# Substitutions in a nanobody directed at a DUF695 domain-containing protein

The starting design was a 116-residue nanobody, modelled across the strands, loops and a helical face of a DUF695 domain-containing protein from Lysobacter psychrotolerans. All structures and binding effects described here were computed, and none was measured.

Target sequence: MVDATMASNLNWTSASHEGDDGISTVRLRQLDASFNFRALPERLNLLWNGADTDAGRDAMARFEQRVLARLANDEDTALVLVFVEPDHGEFVFHSRSTTAFLAMLESLEQESAPYPIEIDHESDPDGQFYRDYAAELRG

Starting design: QVQLQESGGGLVQPGGSLRLSCAASGDISKIFKVGWYRQSPGKQRELVATIDRYGSTYHVYSVKGRFTISRENAKNAWYLQMNSLKPEDTGVYYCHASFLPLGESWGQGTQVTVSS

Predicted complex (target, then binder):
């Protein structure tokens, strides 16, 4: 049975392992063969600091849901990987540009506290970060 | 198997510098990201900085501008340059490697003490 929240989810491959400090999880978005990384050449690694409390993890989950809703029909930005570590999360996006990515972030519903995020940006027009994970997780 | 060996910890006065090193041995072909974590007495181990195989780095806000993570591919080694050290930087510093697609390895830790 699929509930309403799962009916709206993208196709993901998930894997987890138990580490010394807790469970680590990676979720890889299943991209179809027509997905064009060169149209979205900028990789943005968004680190969510503060996943070591229930409140922080809940806030991170709400953030992810807002991102997924905002990106449902977006052609300028795609979320391709999510890492959840015991003390932080990492969201990996590909976007047409840093400007498009920041506009997407600015459009999200705000909470009373600022999102605890840091962002790094690299050019990755071949999608190599994603492709390396996809090759290993599908293997 | 990958084994990580830290070195470079010690006792230093406030404002001083230390350079931590992490050397990896074994099958390093799957190392995806290397990080430095620290643990202060009575606290959980927390992320300090990371560098991945594609050049992305992250430094937590409390160390940004003072600490720099770097990699030397020829030696399978990673470094944490720590400048302008403060007493609150005191703790055990661990090297951590994450692997494609899953898994991790931790070093044994090296003590850093910042005290007059």
């Amino acid at each position: 049975m699929v509930d309403a929240t799962m009916a709206s989810n993208l196709n993901w491959t998930s894997a987890s392992h138990e580490g010394d400090d807790g469970i680590s999880t990676v979720r890889l978005r299943q991209l179809d063969a027509s997905f064009n990384f060169r149209a979205l050449p900028e990789r943005l690694n968004l680190l969510w600091n503060g996943a070591d409390t229930d409140a922080g993890r809940d806030a991170m989950a709400r953030f992810e849901q807002r991102v997924l809703a905002r990106l449902a029909n977006d052609e300028d930005t795609a979320l391709v990987l999510v890492f959840v570590e015991p003390d932080h999360g990492e969201f990996v996006f590909h976007s047409r540009s840093t400007t498009a990515f920041l506009a997407m972030l600015e459009s999200l519903e705000q909470e009373s506290a600022p999102y605890p995020i840091e962002i790094d940006h690299e050019s990755d027009p071949d999608g190599q970060f994603y492709r390396d994970y996809a090759a290993e997780l599908r293997g | 198997q990958v084994q990580l060996q830290e070195s470079g910890g010690g006792l230093v006065q406030p404002g001083g510098s230390l350079r931590l090193s992490c050397a990896a041995s074994g099958d390093i072909s799957k190392i995806f990201k290397v990080g430095w974590y620290r643990q202060s007495p009575g606290k959980q181990r927390e992320l300090v900085a990371t560098i991945d195989r594609y050049g992305s780095t992250y430094h937590v806000y409390s160390v940004k501008g003072r600490f720099t993570i770097s990699r030397e591919n020829a030696k399978n080694a990673w470094y944490l340059q720590m400048n302008s050290l403060k007493p609150e930087d005191t703790g055990v510093y661990y090297c951590h490697a994450s692997f494609l697609p899953l898994g991790e390895s931790w070093g044994q830790g090296t003590q850093v003490t910042v005290s007059s």

Residues are numbered sequentially along each chain, without an antibody scheme. The binder's Phe32 (CDR1), Arg53 and Tyr54 (CDR2), and Leu100 and Pro101 (CDR3) met the target's helical face between Gln128 and Leu137. The binder's Thr57, Tyr58 and Leu102 lay against strands, while its Lys33, Arg45 and Lys64 paired with acidic target residues. Each mutant was made from, and compared with, the best design so far, termed the parent sequence.

1. With leucine 102 changed to serine in CDR3, predicted recognition of the target was far poorer. Leu102 had rested against the target's strand residues Ala15 and Ser16, whereas the mutant could not be placed reliably. A small polar side chain probably could not replace that nonpolar packing.

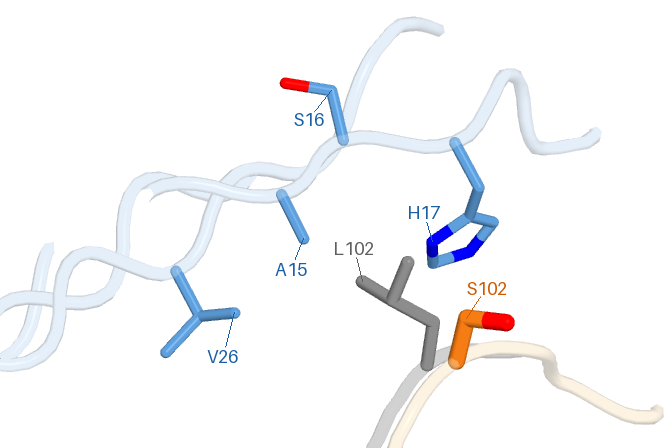
Leucine 102 to serine, laid onto the parent's pose, with the old side chain gray, the new one orange and target Ala15, Ser16 and His17 blue. These views use one predicted model apiece and draw its polar contacts as dashes; some don't hold up in repeat predictions, and the text doesn't count them.

2. Next to the parent sequence, the tyrosine 54 to arginine mutant was predicted to bind far worse. The tyrosine had packed against target Gln128, Phe129 and Asp132 and hydrogen-bonded to Asp132. No dependable binding mode emerged with arginine, suggesting that a positive charge near the aspartate was no substitute for the ring.

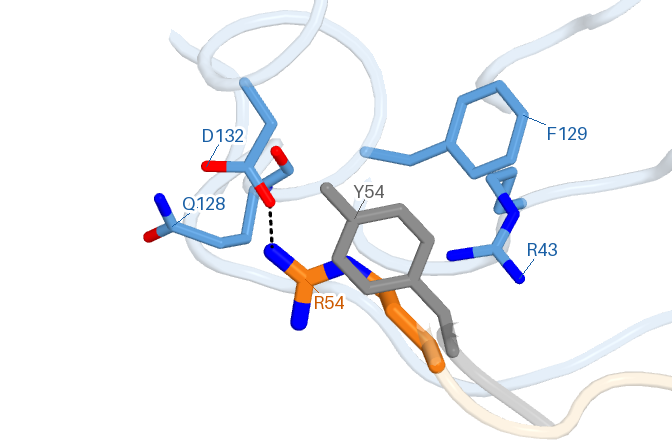
Tyrosine 54 to arginine, with target Gln128, Phe129 and Asp132.

3. The threonine 57 to alanine mutant, set against the parent sequence, was a stronger predicted binder and became the new parent. This CDR2 position hydrogen-bonded to target Asp120 through its backbone, so the bond survived the smaller side chain. The neighbouring Tyr58 lost its packing on target Glu118. These contacts did not explain the gain.

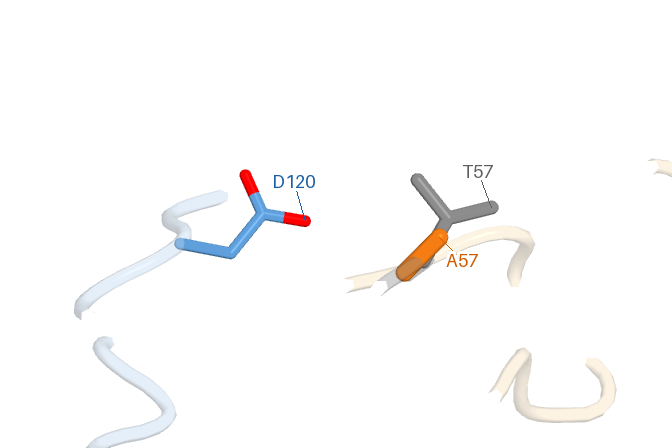
Threonine 57 to alanine, beside target Asp120.

4. For the binder carrying glutamate 104 to asparagine, computed association was strongly disfavored relative to the parent sequence. In CDR3, Glu104 had hydrogen-bonded to the backbone of target Asp20, despite their like charges. Asparagine removed that repulsion, yet left the binder's placement uncertain, so the glutamate may have contributed more than its charge cost.

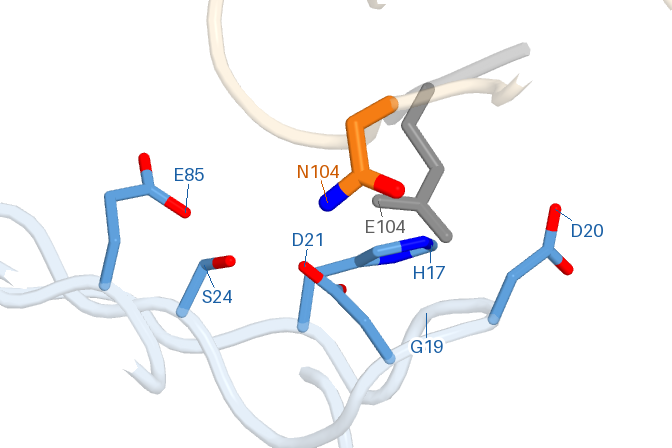
Glutamate 104 to asparagine, near target Gly19, Asp20 and Asp21.

5. Tyrosine 54 to isoleucine was evaluated for its effect on binding, and the prediction was highly unfavorable. Tyrosine had contacted target Gln128, Phe129 and Asp132, but the mutant yielded no convincing complex. Hydrophobicity alone appeared insufficient, since isoleucine offers neither a flat ring nor a hydrogen-bonding group.

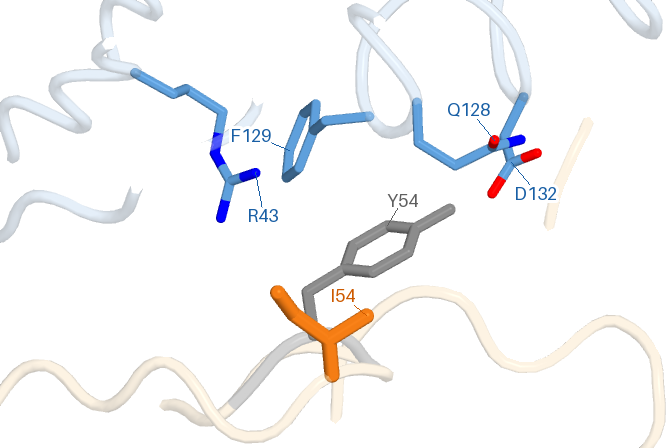
Tyrosine 54 to isoleucine, laid onto the parent's pose, with target Gln128, Phe129 and Asp132.

6. In the serine 56 to glycine mutant, predicted recognition was better, and the substitution was carried forward with Ala57. The CDR2 serine had hydrogen-bonded to target Asp120, whereas glycine only grazed Asp120 and Glu122. Since a bond was lost, the benefit may have come from backbone freedom, although the contacts did not establish this.

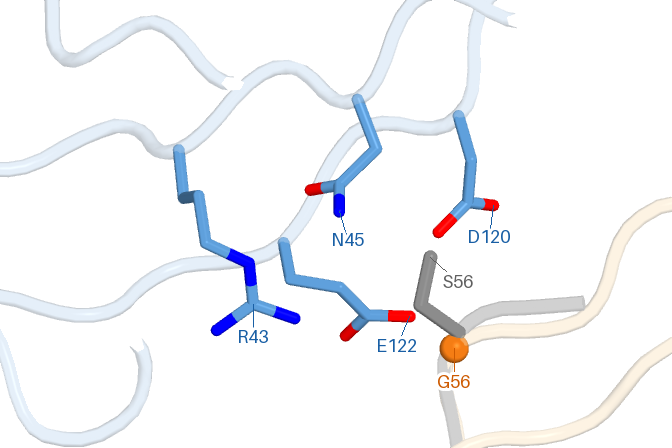
Serine 56 to glycine, facing target Asp120 and Glu122.

7. Compared with the parent sequence, the glycine 103 to glutamine mutant was expected to bind far worse. This CDR3 glycine had lightly brushed target His17, and glutamine found no lasting partner. So little lost contact hardly accounted for the decline; the loop may need a conformation that glycine adopts more easily.

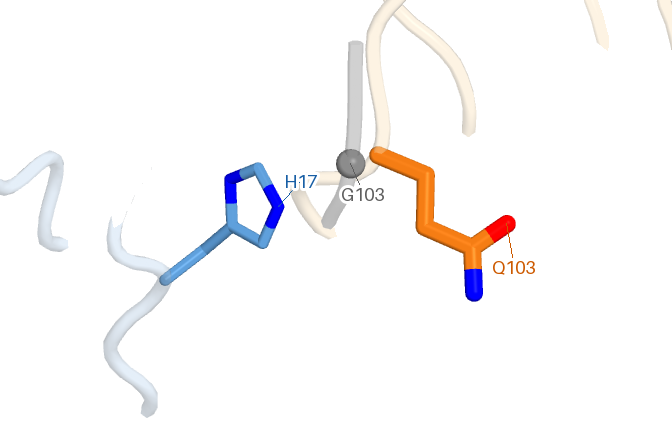
Glycine 103 to glutamine, with target His17.

8. The tyrosine 54 to asparagine mutant was a far weaker predicted binder than the parent sequence. Tyrosine's packing on target Gln128, Phe129 and Asp132, and its hydrogen bond to Asp132, gave way to an unresolved binding mode. Together with arginine and isoleucine, this short polar residue suggested that the site needed tyrosine's combination of ring, reach and hydroxyl.

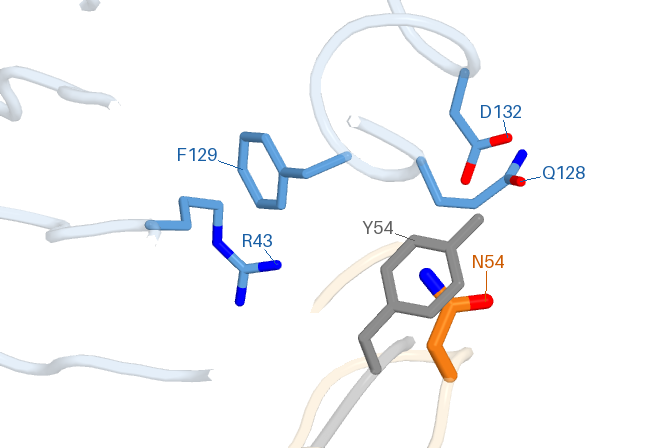
Tyrosine 54 to asparagine, near target Gln128, Phe129 and Asp132.

9. For the binder carrying tyrosine 58 to isoleucine, modelled association was favored, and Ile58 joined Gly56 and Ala57 in the parent sequence. The CDR2 tyrosine had packed only on target Leu47, while isoleucine also engaged Asn45, Glu118 and Asp120. The binder's Leu47 and Val60 gained packing on target Leu47 and Asn49, respectively, though its Arg45 lost packing on Asp21. The compact, branched side chain probably seated better on the strands.

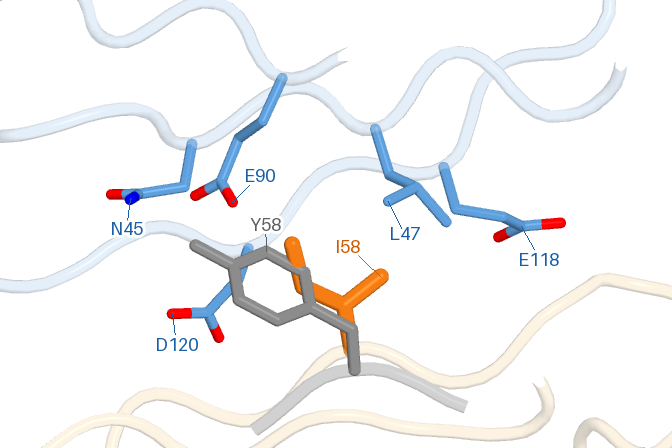
Tyrosine 58 to isoleucine, with target Asn45, Leu47, Glu118 and Asp120.

10. Leucine 102 to isoleucine was assessed, and its predicted effect was about neutral, so leucine was retained. Isoleucine kept the contacts with target Ala15, Ser16 and His17 and added Thr25, while the binder's Glu104 gained packing on His17. The extra contacts brought no evident advantage.

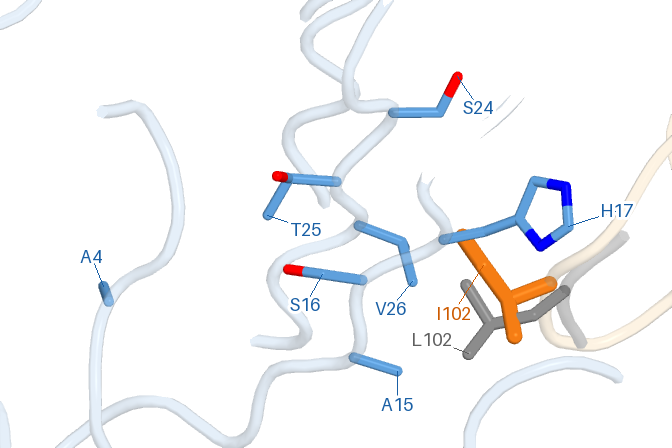
Leucine 102 to isoleucine, with target Ala15, Ser16, His17 and Thr25.

11. In the leucine 102 to valine mutant, predicted recognition was essentially intact, and the parent sequence stayed unchanged. Although shorter, valine covered the same target residues, Ala15, Ser16 and His17. Alongside serine and isoleucine, it implied that aliphatic character mattered more here than exact shape.

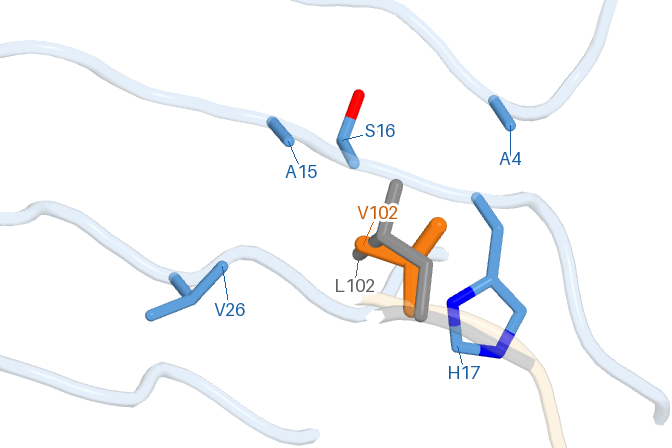
Leucine 102 to valine, beside target Ala15, Ser16 and His17.

12. Next to the parent sequence, the glutamate 104 to arginine mutant was computed to bind worse. It exchanged contacts with target Gly19 and Asp20 for salt bridges to Asp21, Glu85 and Asp87. The binder's Tyr37 and Tyr61 gained contacts, but its Arg45 lost the bridge to Asp21, its Leu47 the backbone bond to Asp87, and its Val60 the packing on Asn49. The new charge pairs apparently did not repay this disturbance of the framework contacts.

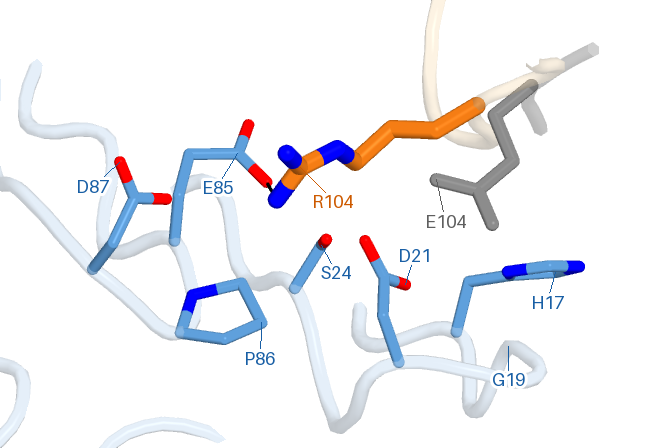
Glutamate 104 to arginine, with target Asp21, Glu85 and Asp87.

13. The proline 101 to valine mutant, set against the parent sequence, was a weaker predicted binder. Proline had lain against target Glu136 and Leu137, whereas valine met Val26, Tyr133 and Leu137. The binder's Leu102 left Ala15 and Ser16 for Glu136, and its Tyr54 lost packing on Asp132. Proline's rigidity may have held CDR3 with Leu102 facing the strand.

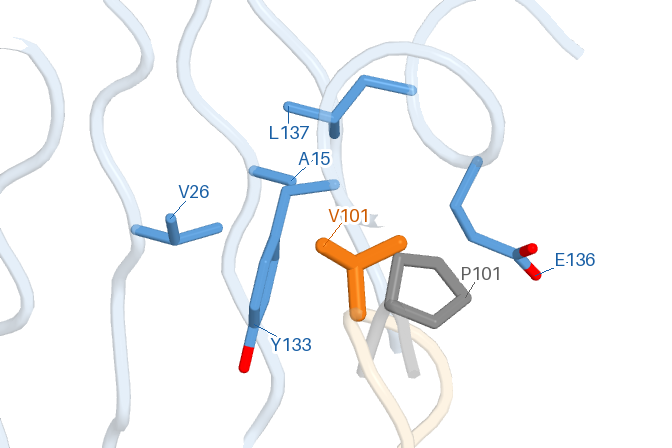
Proline 101 to valine, with target Val26, Tyr133, Glu136 and Leu137.

14. For the binder carrying phenylalanine 32 to arginine, predicted association was strongly disfavored. The CDR1 ring had packed against target Phe129, Asp132 and Tyr133. Arginine still contacted Tyr133, adding a hydrogen bond, and reached Phe83 while forming salt bridges with Glu85 and Glu90. However, the binder's Asp52, Arg53 and Tyr54 each lost a contact with target Phe129 or Asp132, suggesting that the ring had helped hold CDR2 on the helix.

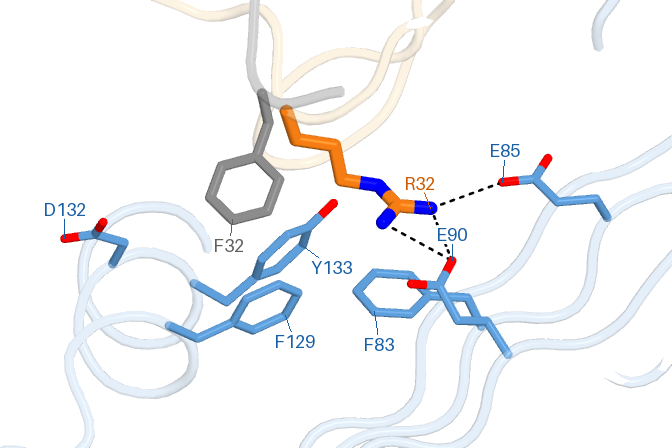
Phenylalanine 32 to arginine, with target Glu85, Glu90, Phe129 and Tyr133.

15. Glycine 56 to aspartate was evaluated for its effect on binding, and the prediction was unfavorable. Where glycine had made only glancing contact, aspartate formed a salt bridge with target Arg43 and packed on Glu122. It also brought negative charge close to Asp120 and Glu122, and that repulsion, perhaps with reduced flexibility, probably outweighed the bridge.

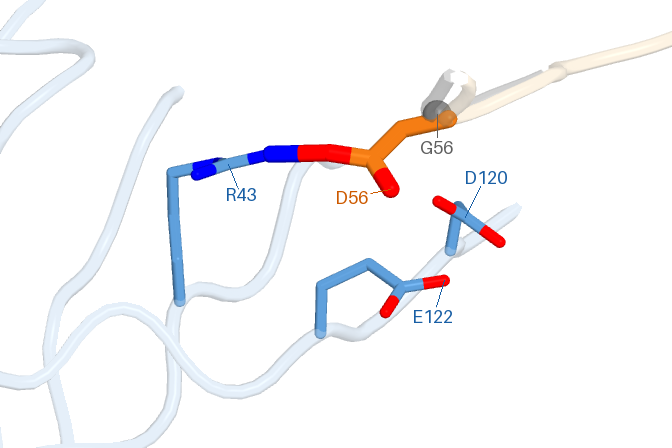
Glycine 56 to aspartate, near target Arg43, Asp120 and Glu122.

16. In the glycine 103 to tyrosine mutant, modelled recognition was poorer. In this parent, the glycine backbone hydrogen-bonded to target His17. Tyrosine made no persistent contact, and the binder's Val60 lost packing on Asn49, although its Arg45 regained packing on Asp21. As with glutamine, a large side chain seemed to hinder the loop's approach.

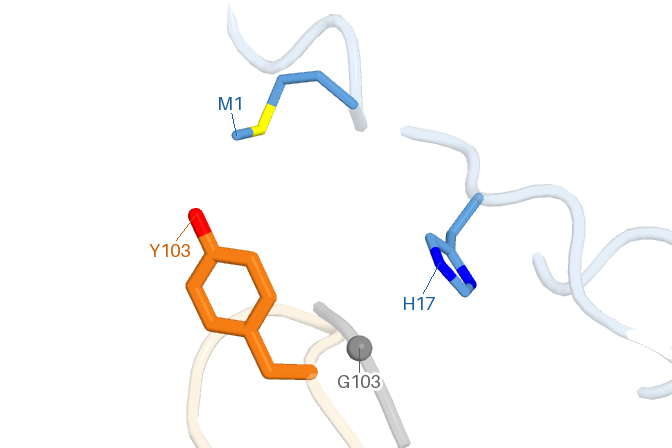
Glycine 103 to tyrosine, with target Met1 and His17.

The best design combined three adjacent CDR2 substitutions: serine 56 to glycine, threonine 57 to alanine and tyrosine 58 to isoleucine. It was predicted to bind far better than the starting design, and its interface was modelled with confidence.

Final design: QVQLQESGGGLVQPGGSLRLSCAASGDISKIFKVGWYRQSPGKQRELVATIDRYGGAIHVYSVKGRFTISRENAKNAWYLQMNSLKPEDTGVYYCHASFLPLGESWGQGTQVTVSS

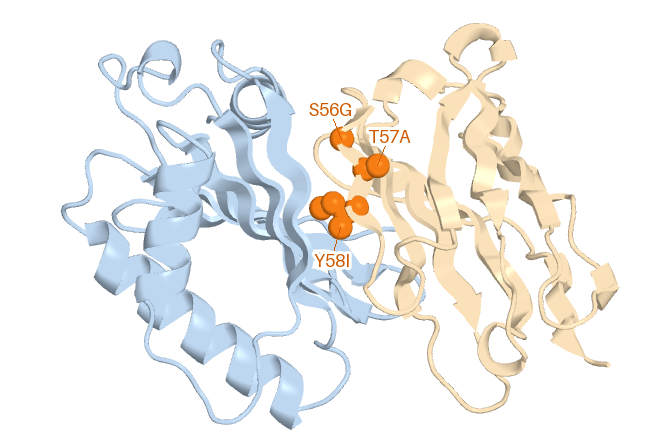
The final complex, with the target pale blue, the binder pale orange and side chains that differ from the start as orange spheres.

Overall, the predictions favored aromatic binder residues, Phe32 and Tyr54, against the target's helical face. On the strands they favored a branched aliphatic Ile58, preceded by the small Gly56 and Ala57. In CDR3 they favored proline at 101, leucine, isoleucine or valine at 102, glycine at 103 and glutamate at 104. Salt bridges from the binder's Lys33, Arg45, Asp52, Arg53 and Lys64, and packing by its Leu47, Val60, Leu100 and Trp106, completed the interface, although these positions were not varied.

The predictions argued against replacing either aromatic anchor, and against serine at 102, bulk at 103 or an acid at 56. Despite the target's many acidic residues, they also disfavored arginine at 32, 54 and 104, and preferred the established packing and loop contacts to the new salt bridges that were tried.